Design review of a helical minibinder against a bacterial DUF2384 domain-containing protein

The site on this bacterial DUF2384 domain-containing protein posed a problem of mixed chemistry. Its helices presented leucines, alanines and a few aromatic rings, bordered by arginines and glutamates, so a binder had to cover an uneven hydrophobic surface without stranding the charges around it. All structures and binding effects here were computed, and however plausible they seem, none was measured.

Target sequence: MAASESLTTRRLVSTLGGRRALGSGPQNLNALRLRLRQGLPYEVLRALSSAYDLDVRSLALVLRIPPRTLARRRRERRLRPDESDRLFRVARIAALAEESLGGRDRAARWLKRPNRALGNAIPLDHLDTDLGARQVEDILGRISHGIYS

Starting binder, 64 residues in two helices: SEIREVRRMIRRLKRILKEIRKEKRKGKGHDSKELNEVALEVLAWILIAEMILEKLEERRRRAQ

Predicted structure:
């Protein structure tokens, strides 16, 4: 895939880098991706929880942060890299839900309600795995397609 | 300085998202999956950057 990366993707990455004013040209997203390896600030967990009215404990379970560990992360003020990857996945889905459903309140409610397309599972709880997140993305994509009409 | 850098990052990310959406409207549809994936990444980074910015601005206000 890397050697045969699509021309459209390569052109977009080049465009997204714009001029090389900041040094790395089209790799501005790559610089941000490196921040995940450093770990996101703990406050991002709190802010995302607050923004979408998500229970902090439920979100922590999706991130695979045990209850005792959560208190330690708060004191350390930084998440581990793997926890940050999972938090970013939640952020991506929350942003997609907000865009697909036309509002943050709608996205927040949707993420917390049992969904028939998921066998009555709660979408937020499905975000603990890549496969679960893909299912949620697919459902939201179908909603967005209908809304876009 | 740090606040300025994050604000600049947010402005750049929003410009990028606008360009992705423009490209999606021009396309015939067969490239839309890749464009959607990049758009979602950019949206997530904007969300995170705005959260960081708000935290930095709070810290600045308390120090004043």
């Amino acid at each position: 895939m890397a050697a045969s990366e699509s021309l459209t993707t390569r052109r977009l990455v080049s465009t997204l880098g714009g001029r090389r004013a900041l040094g790395s040209g089209p790799q501005n997203l790559n610089a941000l991706r490196l921040r995940l390896r450093q770990g996101l600030p703990y406050e991002v967990l709190r802010a995302l929880s607050s923004a979408y009215d998500l229970d902090v404990r439920s979100l922590a379970l999706v991130l695979r942060i045990p209850p005792r560990t959560l208190a330690r992360r708060r004191r350390e003020r930084r998440l581990r890299p793997d926890e940050s990857d999972r938090l970013f996945r939640v952020a991506r889905i929350a942003a997609l839900a907000e865009e697909s459903l036309g509002g943050r309140d709608r996205a927040a409610r949707w993420l917390k309600r049992p969904n028939r397309a998921l066998g009555n599972a709660i979408p937020l709880d499905h975000l603990d795995t890549d496969l679960g997140a893909r299912q949620v993305e697919d459902i939201l994509g179908r909603i967005s397609h209908g809304i876009y009409s | 300085s740090e606040i300025r850098e994050v604000r600049r990052m947010i402005r750049r990310l929003k410009r990028i998202l606008k360009e992705i959406r423009k490209e999606k409207r021009k396309g015939k549809g067969h490239d839309s999956k890749e464009l959607n994936e990049v758009a979602l990444e950019v949206l997530a980074w904007i969300l995170i950057a705005e959260m960081i910015l708000e935290k930095l601005e709070e810290r600045r206000r308390r120090a004043q």

Each design was built on the best one so far, the incumbent, and compared with it. Edits always name binder residues.

The first design was R12L/A44G/M51Q. R12, in the first helix, had grazed target L22. In the second helix, A44 had packed against target F88, A91 and R92, and M51 against target A47 and L48. In this binder, the edits were predicted to reduce binding sharply. No reliable pose emerged, so the loss could not be assigned to any one of them, and the starting design remained the incumbent.

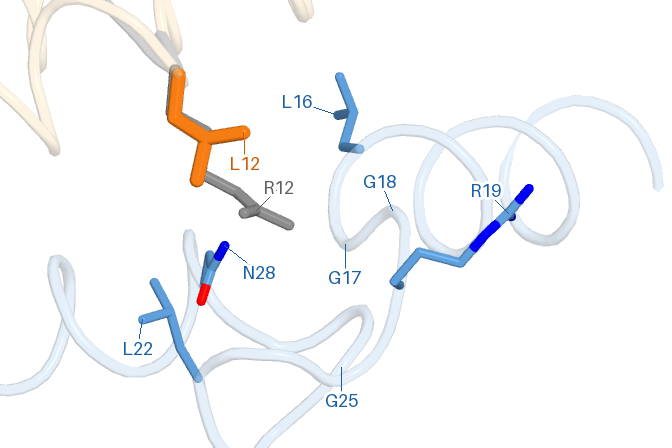
R12L near target L16, R19 and L22, with the variant laid onto the earlier pose (old side chain gray, new one orange, target residues blue). Only one of the repeated predictions is pictured each time, with dashes for its possible hydrogen bonds; some don't hold up in repeat predictions, and the text doesn't count them.

W45F changed a second-helix tryptophan that had lain against target L32, L36 and F88. In its presence, modelled binding appeared greatly diminished. The phenylalanine kept target L32 and F88 but traded L36 for L29, the pose shifted, and binder E41 lost its salt bridge to target R33. The smaller ring probably could not span the patch that the indole had covered.

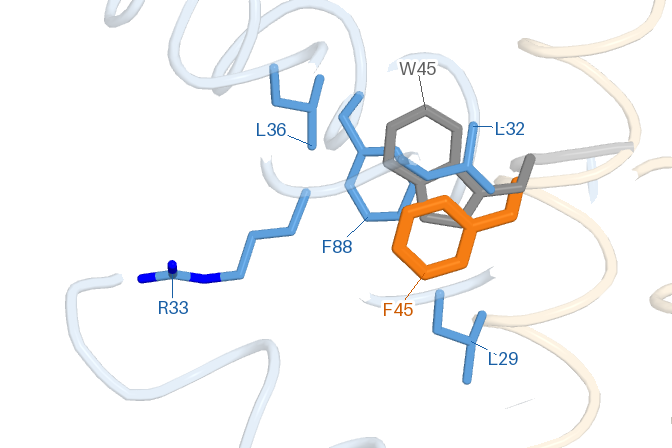
W45F among target L29, L32, R33, L36 and F88.

E34P/L40F/L43Y altered the second helix, where E34 had brushed target S6 and T9, L40 had packed on target R92 and L96, and L43 had just reached target A95 and E99. Introduced into this binder, the set was a major predicted setback, and the complex could not be placed with confidence. Either the proline or crowding by the new rings could have been responsible.

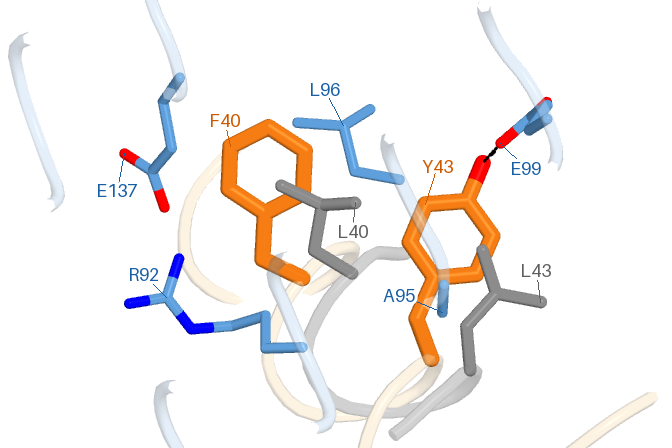
L40F and L43Y beside target R92, A95, L96 and E99.

E23K/E41Y/W45Y replaced the tryptophan along with E23, which had paired with target R11, and E41, which had paired with target R33 and leaned on F88. There was reason to expect much weaker binding. No dependable pose was found. Giving up acidic partners for target arginines while shrinking the ring at 45 offered several possible causes.

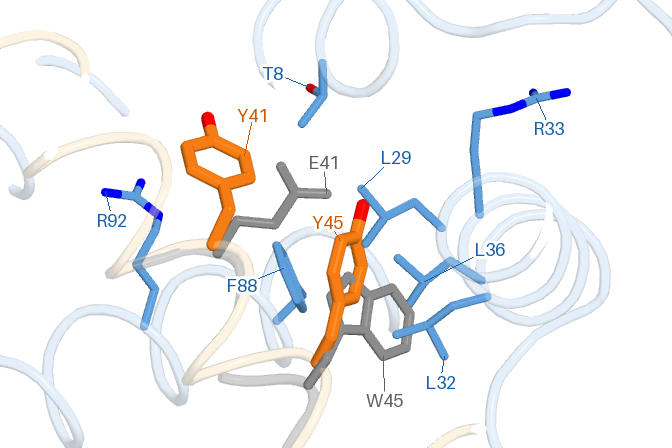
W45Y and E41Y near target L29, L32, R33, L36 and F88.

In R21H/L47V/I48F, the original R21 had formed a salt bridge with target E99, L47 had rested on target Y52 and A91, and I48 on target V44, F88 and A91. After these edits, the binder was predicted to bind far more loosely. Its placement was uncertain, so a lost charge, a shorter side chain at 47 and a bulkier one at 48 all remained suspects.

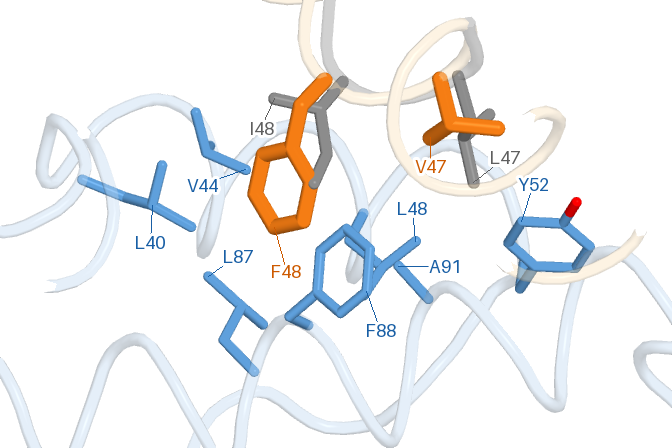
I48F and L47V near target V44, Y52, F88 and A91, with the variant laid onto the earlier pose.

D31S/E41P/V42L involved the loop residue D31, hydrogen-bonded to target T8, the R33 partner E41, and V42, which had skimmed target L29. The set was evaluated computationally, and the call was unfavorable. S31 and L42 made no lasting contact, and P41 only grazed target F88 and R92. Binder I52 met target P41 in a shifted pose, which apparently did not make up for the lost polar contacts and a proline inside a helix.

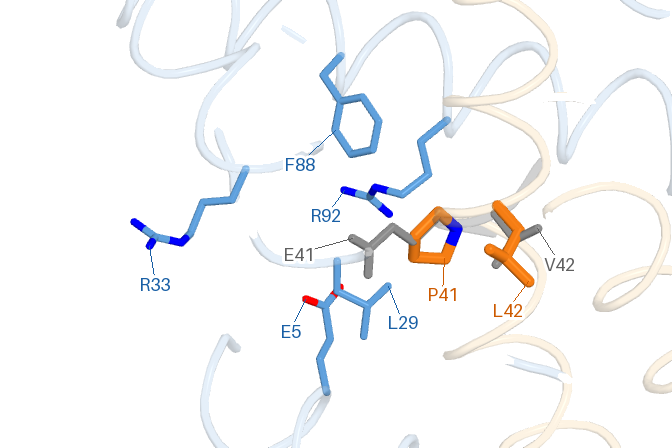
E41P and V42L near target L29, R33, F88 and R92.

M9H changed a first-helix methionine that had packed on target L32. In this binder, it was predicted to reduce binding severely. The histidine found no stable partner and the pose moved. A flexible, nonpolar side chain probably suited that leucine, which binder L13 and W45 also touched, better than a polar ring did.

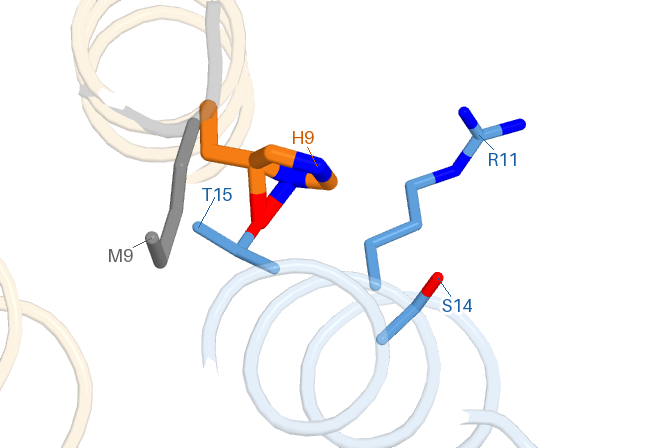
M9H near target R11, S14 and T15, with the old binder laid onto the new pose.

I20Y/W45L/I48M changed I20, which had sat against target L12, together with W45 and I48, both neighbors of target F88. With these edits present, computed binding appeared much diminished, and no trustworthy pose resulted. This agreed with a need for a large ring at 45, though the other edits could also have contributed.

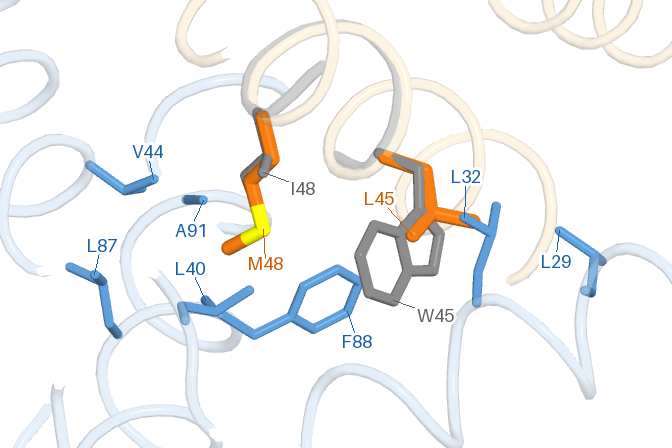
I48M and W45L near target L32, V44, F88 and A91, with the variant laid onto the earlier pose.

A44G, on its own, removed the methyl group that had pressed on target F88, A91 and R92. Introduced into this binder, it was a predicted improvement and became the incumbent. The glycine only brushed target F88 and R92, but other residues gained packing: binder V42 on target L29, W45 on target L40, and L47 on target A95. Glycine usually destabilizes a helix, yet here it may have let the helix seat more closely. The earlier loss with R12L/A44G/M51Q therefore probably arose from the accompanying edits or the combination.

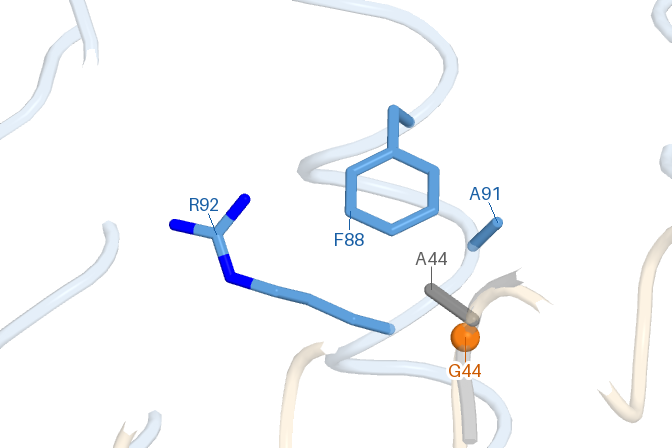
A44G facing target F88, A91 and R92.

I16F changed a first-helix isoleucine that had no persistent target contact in the new incumbent. There was reason to expect binding neither stronger nor weaker. The ring reached target L12, L16 and L29, but these contacts brought no evident benefit, and the edit was not kept.

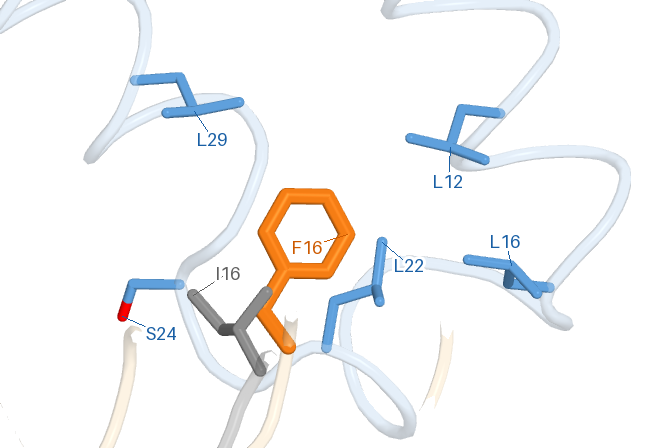
I16F among target L12, L16, L22 and L29.

R12A/L35I/I52V changed R12 and I52, neither in regular contact with the target, and L35, which had lightly touched target L12. After these edits, the binder was expected to bind more loosely. The pose shifted, A12 grazed target L22, V52 grazed target V44, I35 made no lasting contact, and binder E37 gained a salt bridge to target R134. The contacts did not explain the decline.

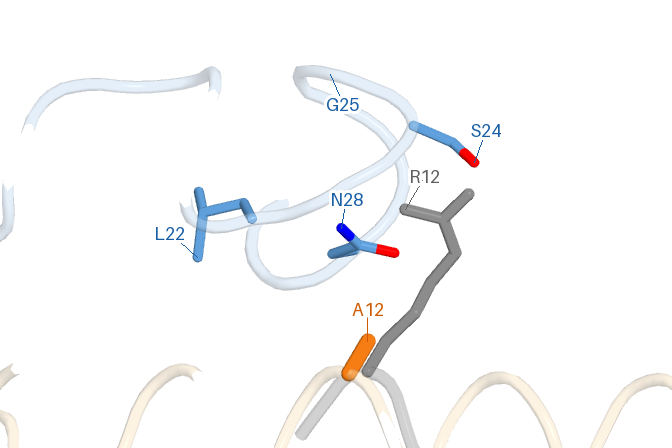
R12A near target L22, S24, G25 and N28.

L43F enlarged the leucine at the edge of target A95 and E99. It was evaluated in the model, and the call was strongly unfavorable. The ring packed on target A95, but binder L47 lost that same alanine and W45 lost target L40. Both contacts had arrived with A44G, suggesting that the ring propped the helix away from its closer fit.

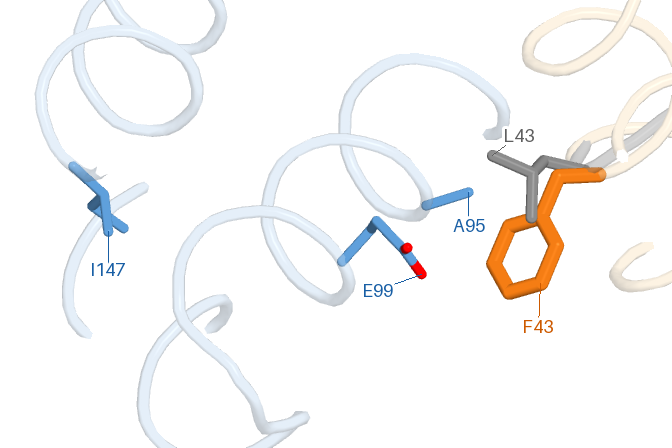
L43F beside target A95, E99 and I147.

In I20L/L40H/I48M, I20 had lacked a regular partner, L40 had packed on target R92, L96 and E137, and I48 on target V44, F88 and A91. In this binder, the edits were predicted to reduce binding greatly. L20 reached target L16 and M48 added target L40, but H40 retained only L96. The pose shifted, and despite new contacts with target R33 and R35, binder E41, V42 and W45 lost packing on target F88, L29 and L40, respectively. Poorer seating of the second helix was a plausible cause.

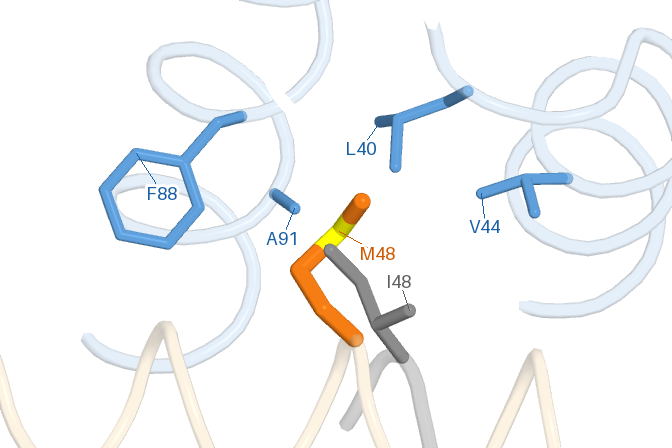
I48M among target L40, V44, F88 and A91.

I16M returned to the first-helix isoleucine with no consistent partner. In its presence, predicted binding appeared essentially unaffected, and the incumbent stood. The methionine packed on target L29. As with phenylalanine, extra hydrophobic contact here seemed tolerated but insufficient on its own.

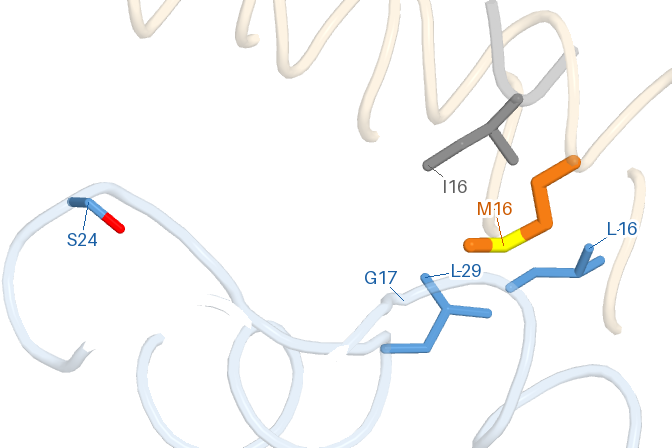
I16M near target L16, S24 and L29.

R15Q/L40F/E41N changed R15, which had not engaged the target, L40, on target R92, L96 and E137, and E41, on target R33 and F88. Introduced together, they were a predicted setback. Q15 stayed unengaged, F40 added target I93, and N41 hydrogen-bonded to target R92 in place of the R33 salt bridge. Binder V42 and L47 lost target L29 and A95, while binder E37 and R59 approached the like charges of target E137 and R77. These costs probably outweighed the ring's added contact.

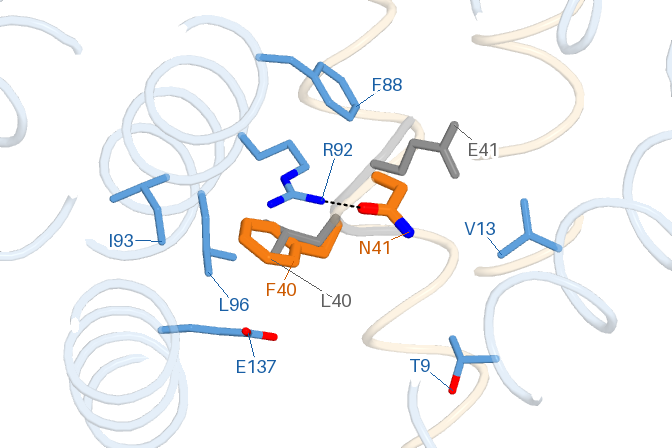
L40F and E41N near target F88, R92, I93, L96 and E137.

E19L/L43I/I48V changed E19, which had no stable target contact, L43, bordering target A95 and E99, and I48, on target V44, F88 and A91. There was reason to expect far weaker binding. No convincing pose formed. Valine may have underfilled the space at 48, or isoleucine may have been the wrong shape at 43, but neither was isolated.

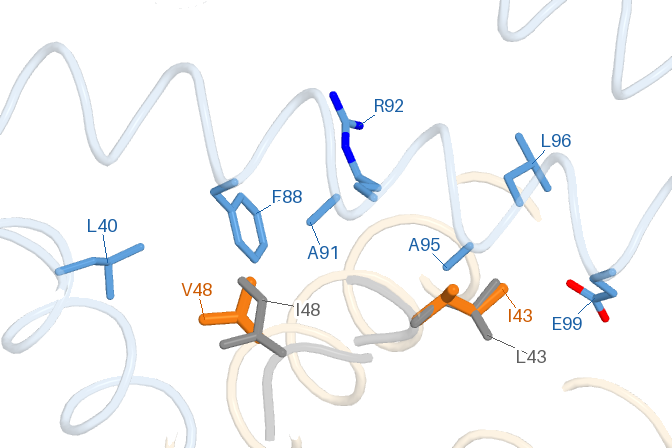
I48V and L43I near target F88, A91, A95 and E99.

I16F/L40I/M51L combined edits at the unengaged I16, at L40, on target R92, L96 and E137, and at M51, on target A47 and L48. After them, the binder was predicted to bind more tightly, and this design became the incumbent. In a shifted pose, F16 lay across target L22, G25, P26 and L29. I40 kept target R92 and L96 but left E137, and L51 kept the methionine's partners. Since I16F alone had been neutral, the gain presumably involved the aliphatic edits, either directly or by repositioning the ring.

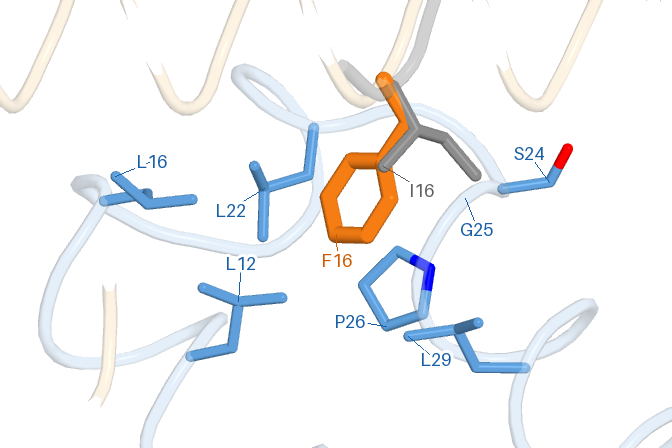
I16F among target L22, G25, P26 and L29.

In E19A/A39K/K55I, E19 had grazed target A21 and L22, A39 had made no regular contact, and K55 had packed on target A47. The set was evaluated, and the computed call was favorable, so it replaced the incumbent. A19 kept the same light contacts, K39 formed a salt bridge with target E99, and I55 packed on target E43 and V44. As the pose shifted, binder L47 gained target L48 and L43 lost target E99. The new charge pair and the extended hydrophobic face could both have helped.

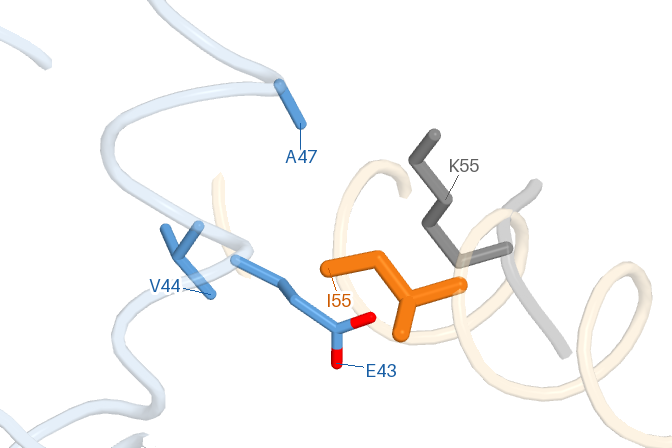
K55I beside target E43, V44 and A47.

That design was the best overall. It carried I16F/E19A/A39K/L40I/A44G/M51L/K55I, had a confidently modelled interface, and was predicted to bind far better than the start.

Final sequence: SEIREVRRMIRRLKRFLKAIRKEKRKGKGHDSKELNEVKIEVLGWILIAELILEILEERRRRAQ

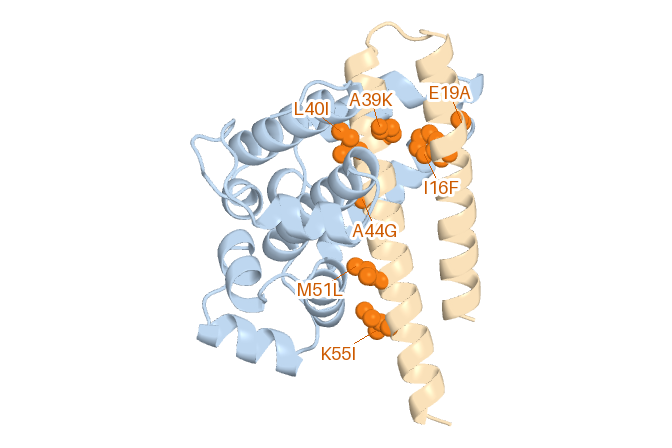
The final complex, with the target pale blue, the binder pale orange and the side chains that differ from the start as orange spheres.

The predictions favored a closely seated second helix, with binder W45 across target L32, L36 and F88, glycine at 44, and M9 alongside L13 on target L32. Those preferences at 45, 44 and 9, and leucine over phenylalanine at 43, rested on single edits. Combined edits gave weaker support for aliphatic side chains elsewhere: binder I40 on target R92 and L96, L47 on Y52, A91 and A95, I48 on F88 and A91, L51 on A47 and L48, and I55 on V44. Position 16 accepted several hydrophobic residues.

Around this core, the favored design paired binder E41 with target R33, E37 with R134, R21 and K39 with E99, and R59 with E43. The predictions argued against a smaller side chain at 45, histidine at 9 and an aromatic ring at 43. Less directly, they discouraged rings at 40, replacing E41 or I48, and prolines in the second helix. Added contact at one position was a poor guide whenever it cost neighboring residues their packing.